The binder covered a surface of the TusC homolog made up of two helices, neighbouring strands and the loops around them, with both charged and hydrophobic side chains on offer. Every structure and outcome described here was computed, and none was tested at the bench.

Target sequence: MSKICIINTRPPYGSTAAKDALDTALVSASYDQDTSLLFLGDGIYQLMKGQQPEALPQKNPGAMFQALEMYGIENVLLCLEDMLDRGLQESDLTIPVQLLARKEIGGWLGQQDRVFNF

Starting minibinder: SKIIEKLLDYYYDKKGNPEYKGEGYKERLLLRELLEGIKLSEKQLEKIARMFVFFIEEFGDDSKDLIKRILAFMKPEDAEKVIKEVIEILKSQ

The predicted pose of the binder on its target:
Amino acid sequence: MSKICIINTRPPYGSTAAKDALDTALVSASYDQDTSLLFLGDGIYQLMKGQQPEALPQKNPGAMFQALEMYGIENVLLCLEDMLDRGLQESDLTIPVQLLARKEIGGWLGQQDRVFNF
Amino acid sequence: SKIIEKLLDYYYDKKGNPEYKGEGYKERLLLRELLEGIKLSEKQLEKIARMFVFFIEEFGDDSKDLIKRILAFMKPEDAEKVIKEVIEILKSQ
């Protein structure tokens, strides 16, 4: 079992990046890998209430969170400074996240066996 | 039943991993290489099937493309087993 991190850096629209990241995470989890999601920069907008990423409908954000839990993707992390720089706070997000300070991210990524950047 | 028909059509028409050419194509190939050699147990296959049933029940037809993309990544024998299990679960409901 490998520790796999899927980094999301791009917004929910304008490319397939968000969909490709989610697909990769779900396949990794389906094969019982320890899978985490990390949201950086503009990737944070994927989690914002009222967004509809192409990967899953956002009309039911509870269903998205429930799907992640069913897959065992319990580690959803977000850069605190990136969130604050965009004028966002945790209550703006559709699912609960673990906040990491920018300085903590490198060490946390160093614990992963494989990192995929989208 | 409509979703069951679509899953059966996928099973008979594709029987494998259709080529994916989105922005994550290289990442999918690297992940597939990493996961090569992993054999899913019957319990793991049932877990995937129940997650697909959840997607079907929660999102209806909108879940079709997501399920197809996941199945296309899986080994053909695993995908076949998962589809059969999804059908069995949906019939029992």
């Amino acid at each position: 079992m490998s520790k796999i991190c899927i980094i999301n850096t791009r917004p929910p629209y304008g490319s397939t990046a968000a969909k490709d990241a989610l697909d990769t995470a779900l396949v990794s989890a389906s094969y019982d890998q320890d899978t985490s999601l990390l949201f950086l920069g503009d990737g944070i907008y994927q989690l914002m209430k009222g967004q509809q990423p192409e990967a899953l409908p956002q009309k039911n954000p509870g269903a998205m969170f429930q799907a992640l839990e069913m897959y065992g993707i319990e580690n959803v992390l977000l850069c605190l400074e990136d969130m604050l720089d965009r004028g966002l706070q945790e209550s703006d997000l559709t699912i609960p996240v673990q906040l990491l300070a920018r300085k903590e991210i490198g060490g946390w990524l160093g614990q992963q066996d494989r990192v995929f950047n989208f | 039943s409509k979703i069951i028909e679509k899953l059966l059509d996928y099973y008979y028409d594709k029987k494998g991993n259709p080529e994916y050419k989105g922005e994550g194509y290289k990442e999918r190939l690297l992940l597939r290489e990493l996961l090569e050699g992993i054999k899913l147990s019957e319990k793991q296959l049932e877990k995937i099937a129940r997650m697909f049933v959840f997607f079907i029940e929660e999102f209806g037809d909108d879940s079709k493309d997501l399920i197809k993309r996941i199945l296309a990544f899986m080994k053909p024998e695993d995908a076949e087993k998962v589809i059969k299990e999804v059908i069995e679960i949906l019939k029992s409901q």

The binder's second helix lay across the target's Thr24, Val27, Ser28 and Phe116, its third reached from Asn60 to Tyr71, and its fourth ran past Asp23 and Leu26. Each mutant was made from, and compared with, the best design so far, called the incumbent.

The first mutant, I70K, underperformed the starting design in silico. Ile70, in the binder's fourth helix, had rested against the target's Leu26. Lysine kept that contact, reached Val27 and formed a salt bridge with Asp23, but the bridge probably did not repay the cost of placing a charge among hydrophobic side chains.

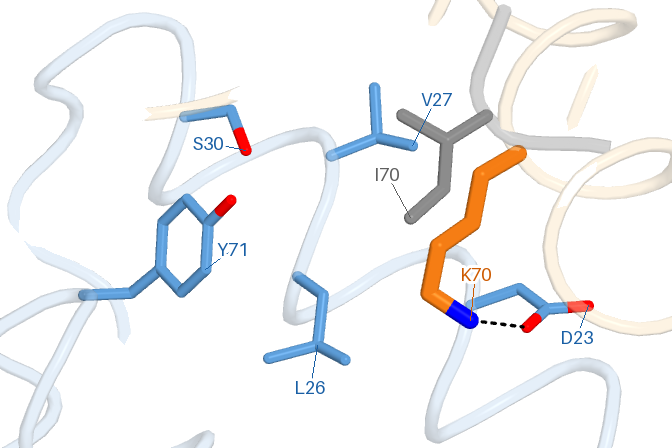
I70K beside the target's Asp23, Leu26 and Val27, with the old side chain in gray, the new one in orange and target residues in blue. Each close-up shows one of several predicted models, with close polar atoms joined by dashes; some don't hold up in repeat predictions, and the text doesn't count them.

R50F left predicted binding about the same. Arg50, in the binder's third helix, had only grazed the target's Met70, and phenylalanine only grazed Tyr71. Neither was engaged enough, it seems, for its chemistry to matter, and the edit was not kept.

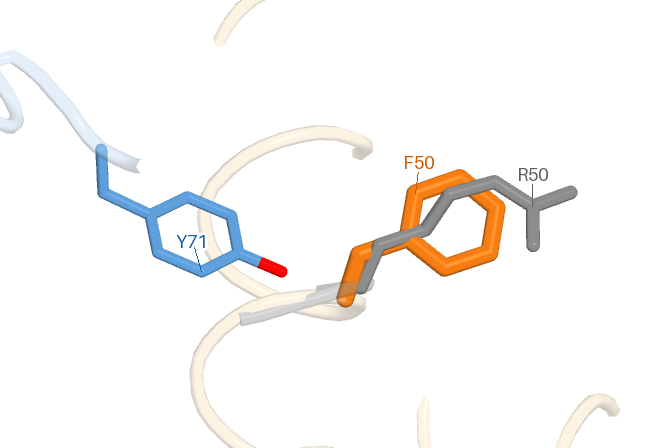
R50F with the target's Tyr71.

L31M came out ahead in the prediction and became the incumbent. In the binder's second helix, Leu31 had touched the target's Thr24, Val27, Ser28 and Phe116; methionine retained all but Val27. Nearby, the binder's Leu34 gained contact with the target's Gln33 and Arg114, and Ile38 with Gln33. The flexible, unbranched side chain may have let the helix settle more comfortably, though its own contacts did not explain the gain.

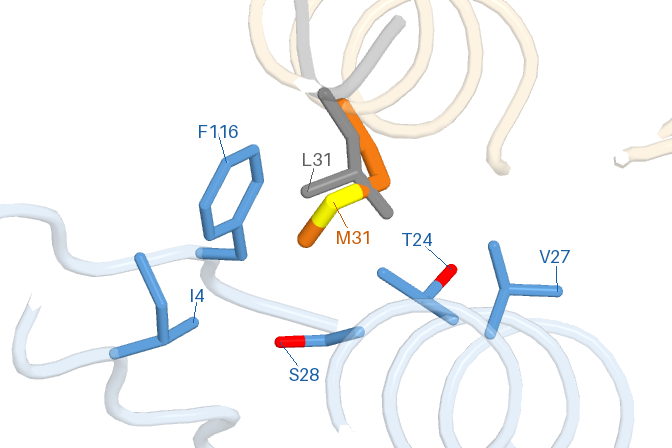
L31M among the target's Thr24, Val27, Ser28 and Phe116.

I70K, now made alongside Met31, was predicted to bind far more weakly than the incumbent. Here the binder's Ile70 had lain against both Leu26 and Val27 of the target. Lysine again paired with Asp23 and touched Leu26, but gave up Val27, while the binder's Arg28 lost its own salt bridge to Asp23. Both results suggested that this spot suits a hydrophobic side chain better than a charge.

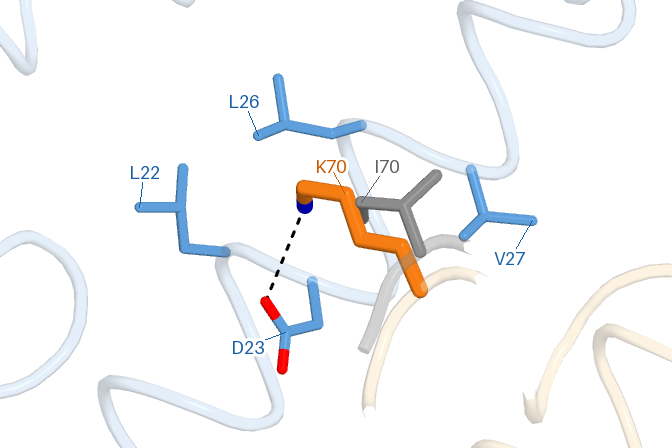
I70K with the target's Leu22, Asp23, Leu26 and Val27.

With M74Y, predicted binding was weaker. Met74, in the loop after the binder's fourth helix, had leaned on the target's Tyr31. Tyrosine kept that contact, added Val27 and hydrogen-bonded to Ser30, but the neighbouring binder residue, Lys75, lost its backbone hydrogen bond to Tyr31. The rigid ring may have been awkward for the loop to accommodate.

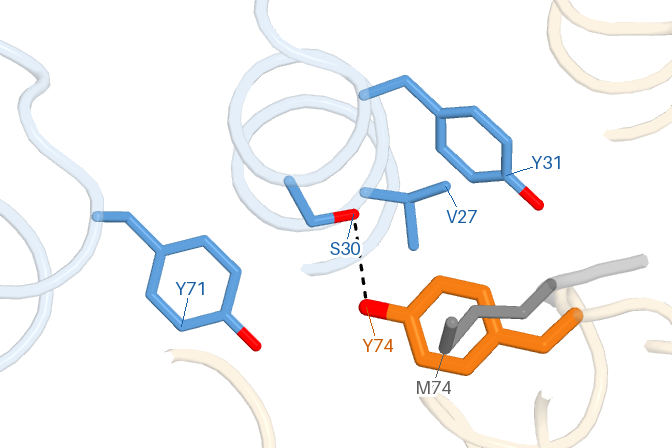
M74Y near the target's Val27, Ser30 and Tyr31.

K75N was expected to reduce affinity. The binder's Lys75 had both lain along the target's Tyr31 and hydrogen-bonded to it through the backbone, whereas asparagine scarcely reached it. Lysine's long hydrocarbon stem can cover an aromatic ring, and losing that cover may have loosened the loop's hold.

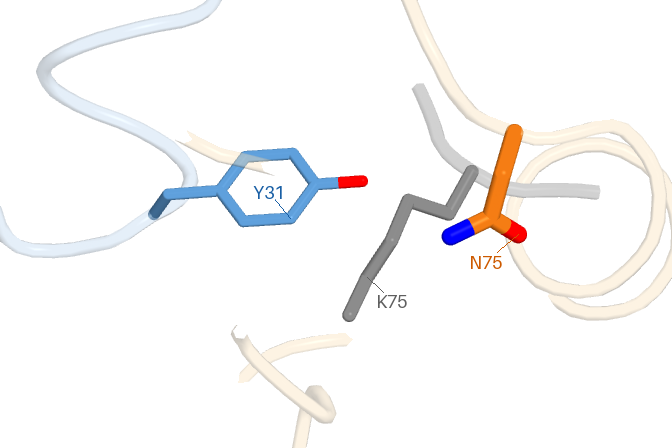
K75N beside the target's Tyr31.

E23D came out behind in the prediction. Glu23, in the loop before the binder's second helix, had formed a salt bridge with the target's Arg10, touched Ser15 and made a backbone hydrogen bond to Thr16. Aspartate, one carbon shorter, lost Arg10 and Ser15, instead hydrogen-bonding to Thr16 and Asp20 and touching Ala17. Its charge may have been poorly placed so near the target's acidic Asp20.

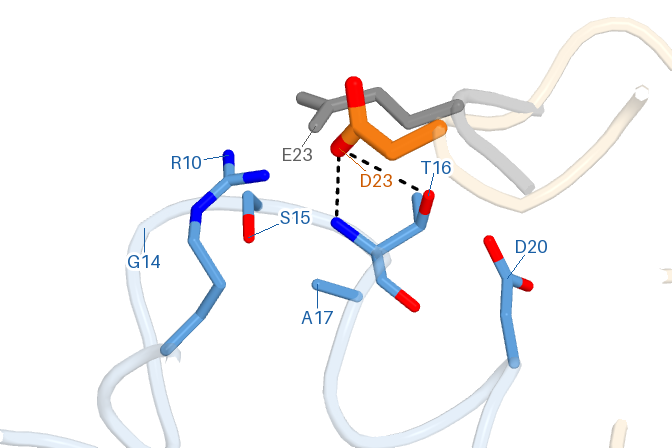
E23D with the target's Arg10, Ser15, Thr16, Ala17 and Asp20.

E23S performed about as well as the incumbent in silico and was not adopted. Serine also gave up the target's Arg10 and Ser15, making just a hydrogen bond to Thr16. The salt bridge therefore looked dispensable, and its loss alone could not explain the aspartate result. A small neutral side chain apparently fitted better than a short acid.

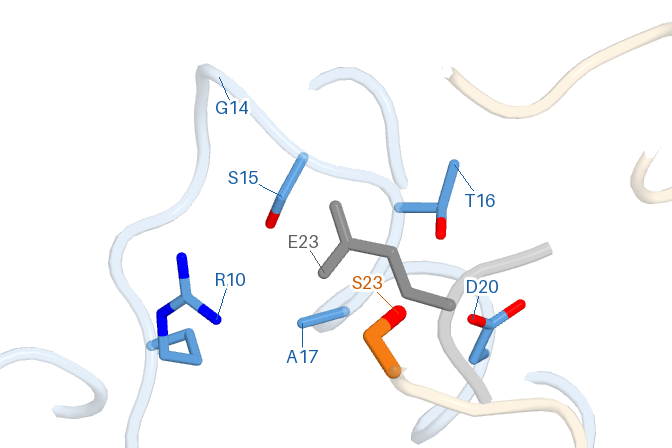
E23S with the target's Arg10, Ser15, Thr16 and Asp20.

The E27I mutant was predicted to bind more weakly. Like the glutamate it replaced in the second helix, isoleucine contacted the target's Phe116 and Phe118. However, the binder shifted on the target, and its Glu23 lost its links to Arg10 and Thr16. A hydrophobic residue might seem natural beside aromatic rings, but this branched one may have changed how the helix was seated.

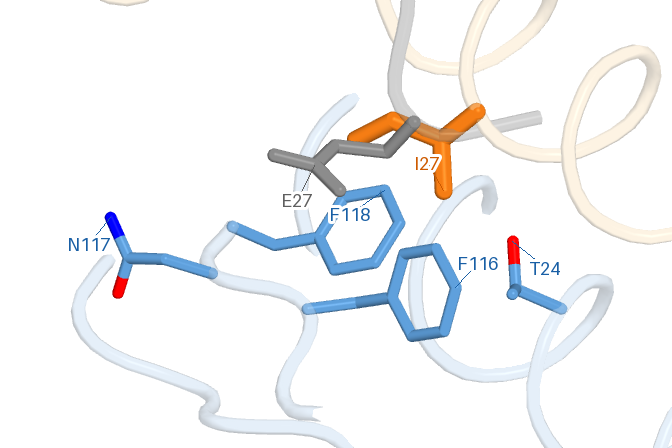
E27I against the target's Phe116, Asn117 and Phe118.

M74F underperformed in silico. Where methionine had met only the target's Tyr31, phenylalanine also reached Val27 and Ser30, while the binder's Phe73 lost touch with Thr24. Since tyrosine had also lost ground here, the likelier problem was the bulky ring the two share, rather than the hydroxyl.

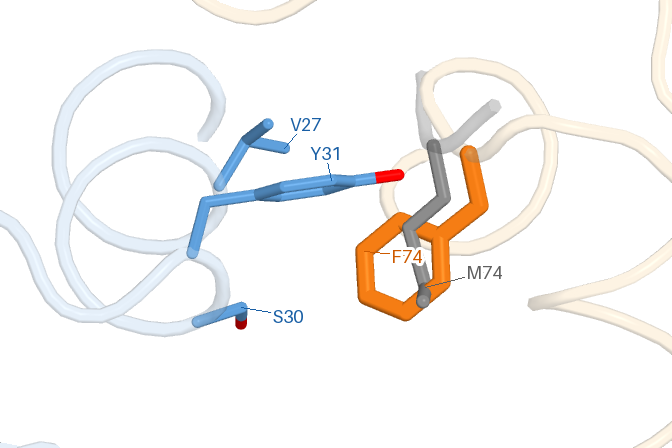
M74F near the target's Val27, Ser30 and Tyr31.

L40H fell far behind in the prediction. Leu40, in the loop between the binder's second and third helices, had nestled against the target's Tyr31. Histidine preserved that contact and added a hydrogen bond to the backbone of Ser30, but the binder's Met51 and Phe55 lost contact with the target's Met70 and Tyr71, respectively. Burying a polar ring in place of leucine probably cost more than the new bond returned.

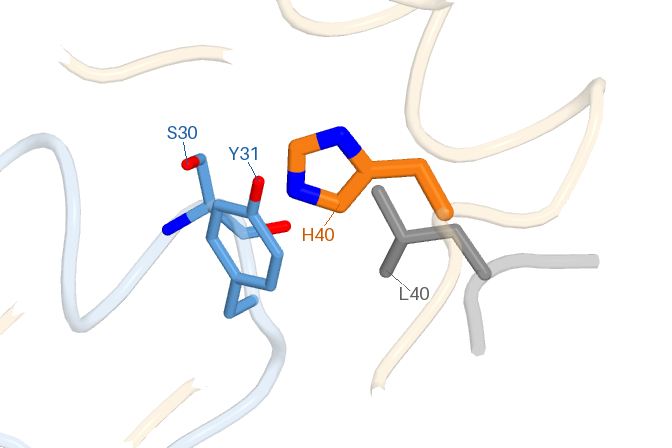
L40H beside the target's Ser30 and Tyr31.

Predicted binding was weaker for D78F. Asp78, in the binder's fifth helix, had touched the target's Tyr31 and hydrogen-bonded to it, as a carboxylate can with a tyrosine hydroxyl. Phenylalanine could not form that bond and found no stable partner on the target, which plausibly accounted for the decline.

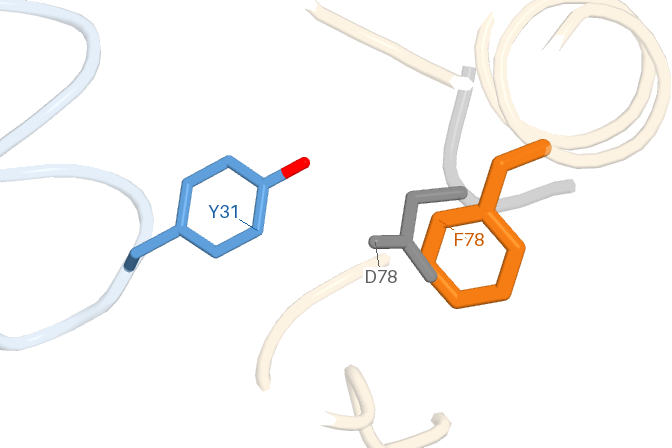
D78F with the target's Tyr31.

R69Q was expected to lower affinity. Arg69, in the binder's fourth helix, had lain against the target's Lys19 and formed a salt bridge with Asp23. Neutral glutamine still touched Asp23 but lost the bridge and the Lys19 contact. The binder also moved, and its Tyr20 let go of the target's Asp20, suggesting that the charge pair had helped to position it.

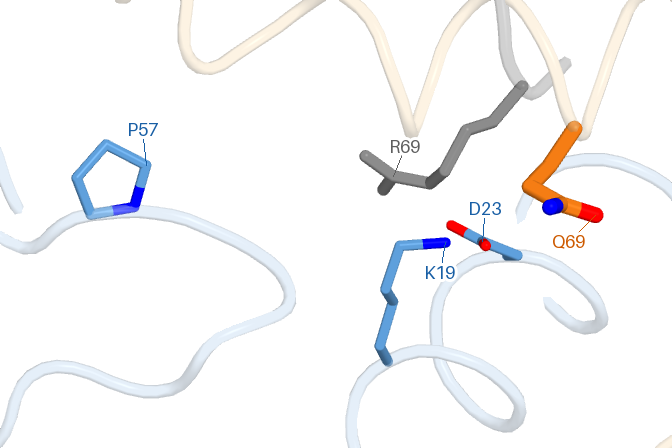
R69Q with the target's Lys19, Asp23 and Pro57.

K47F came out behind the incumbent in the prediction. Lys47, in the binder's third helix, had only brushed the target's Asp32 and Met70. Phenylalanine made firmer contact with Tyr71, but the binder's Leu35 lost the target's Val27. Removing a positive charge near Asp32 may have contributed, although the contacts left the cause uncertain.

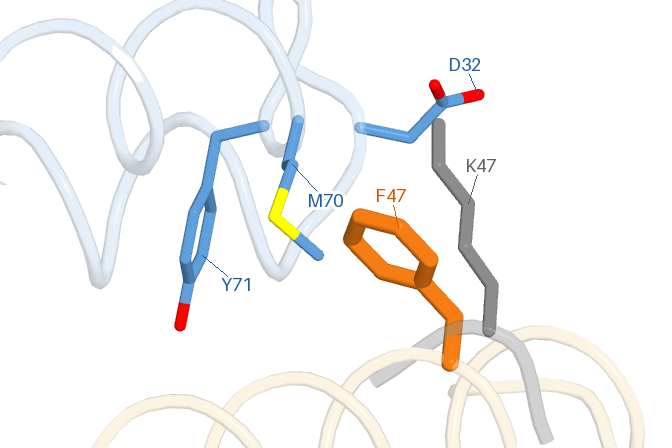
K47F near the target's Asp32, Met70 and Tyr71.

L34Y outperformed the incumbent in silico and replaced it, with Met31 retained. Leu34, in the binder's second helix, had contacted the target's Gln33 and Arg114. Tyrosine kept both, extended to Ile4 and hydrogen-bonded to Gln33. This mixed patch seemed to suit a side chain offering both a broad ring for packing and a polar tip.

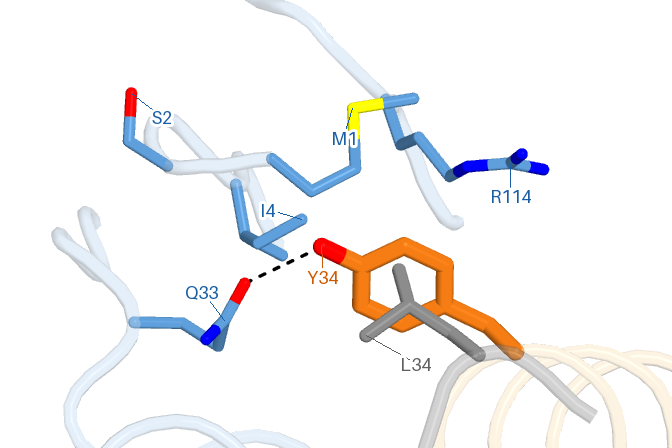
L34Y among the target's Ile4, Gln33 and Arg114.

The E58K mutant was predicted to bind more weakly than this new incumbent. Glu58, in the binder's third helix, had hydrogen-bonded to the target's Asn60, while lysine merely skimmed Gln66. The binder's Asp62 also lost its hydrogen bonds to the backbone of the target's Gln58 and Lys59. Reversing the charge thus appeared to undo a small polar network along this target loop.

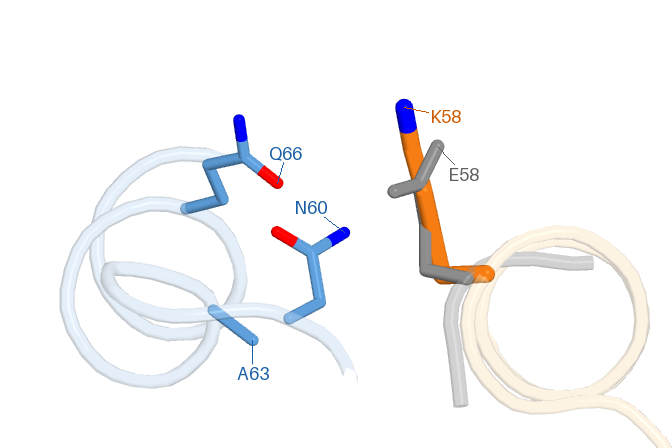
E58K with the target's Asn60, Ala63 and Gln66.

For L66A, predicted binding was weaker. Leu66, in the binder's fourth helix, had made only glancing contact with the target's Asp23, Leu26 and Met64, and alanine made only glancing contact with Ala55. Elsewhere, the binder's Arg28, Phe54 and Asp62 lost contacts with the target's Asp23, Ala67 and Gln58, respectively. Leucine may have filled space that supported the surrounding interface, even with little direct contact.

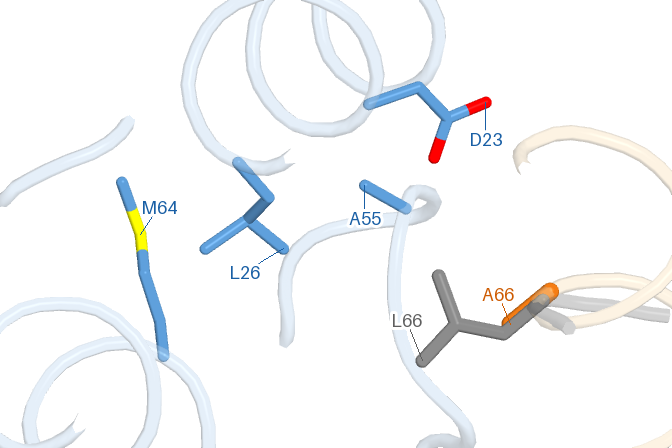
L66A near the target's Asp23, Leu26, Ala55 and Met64.

The best design overall was L31M+L34Y. It was predicted to bind far more tightly than the starting design, and its interface was modelled with confidence.

Final sequence: SKIIEKLLDYYYDKKGNPEYKGEGYKERLLMREYLEGIKLSEKQLEKIARMFVFFIEEFGDDSKDLIKRILAFMKPEDAEKVIKEVIEILKSQ

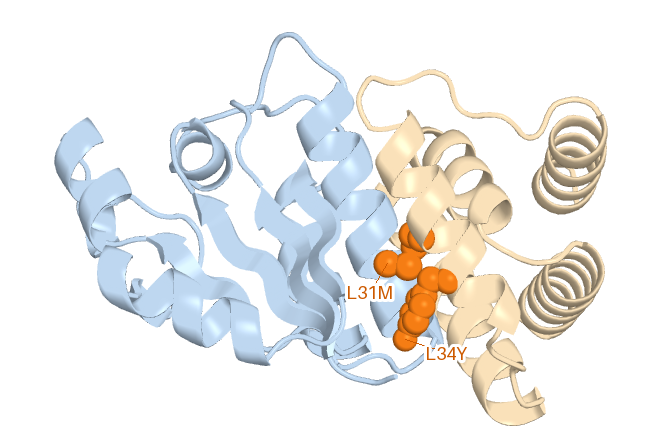
The whole final complex, with the target in pale blue, the binder in pale orange and the side chains that differ from the start as orange spheres.

The predictions favored a binder that covered the target's helix from Thr24 to Tyr31 with hydrophobic side chains: flexible Met31 against Thr24, Ser28 and the nearby Phe116, Ile70 over Leu26 and Val27, and Leu40 and Met74 around Tyr31, with Leu66 as likely support. At the target's Ile4, Gln33 and Arg114, they favored a ring able to hydrogen-bond, supplied by Tyr34. Among polar residues, they preferred the binder's Arg69 opposite Asp23, Glu58 opposite Asn60, Lys47 near Asp32, Glu27 beside Phe116 and Phe118, and Lys75 and Asp78 near Tyr31. Binder position 50 tolerated phenylalanine, and position 23 tolerated serine but not aspartate.

The changes to avoid, by these predictions, were charged or polar replacements at binder positions 70 and 40, aromatic rings at 74, 78 and 47, isoleucine at 27, shorter side chains at 66 and 75, and loss of the existing charge at 58 or 69. An added salt bridge or hydrogen bond was not enough in itself: the one edit that added such a bond and came out ahead in the prediction also preserved and extended the packing around it.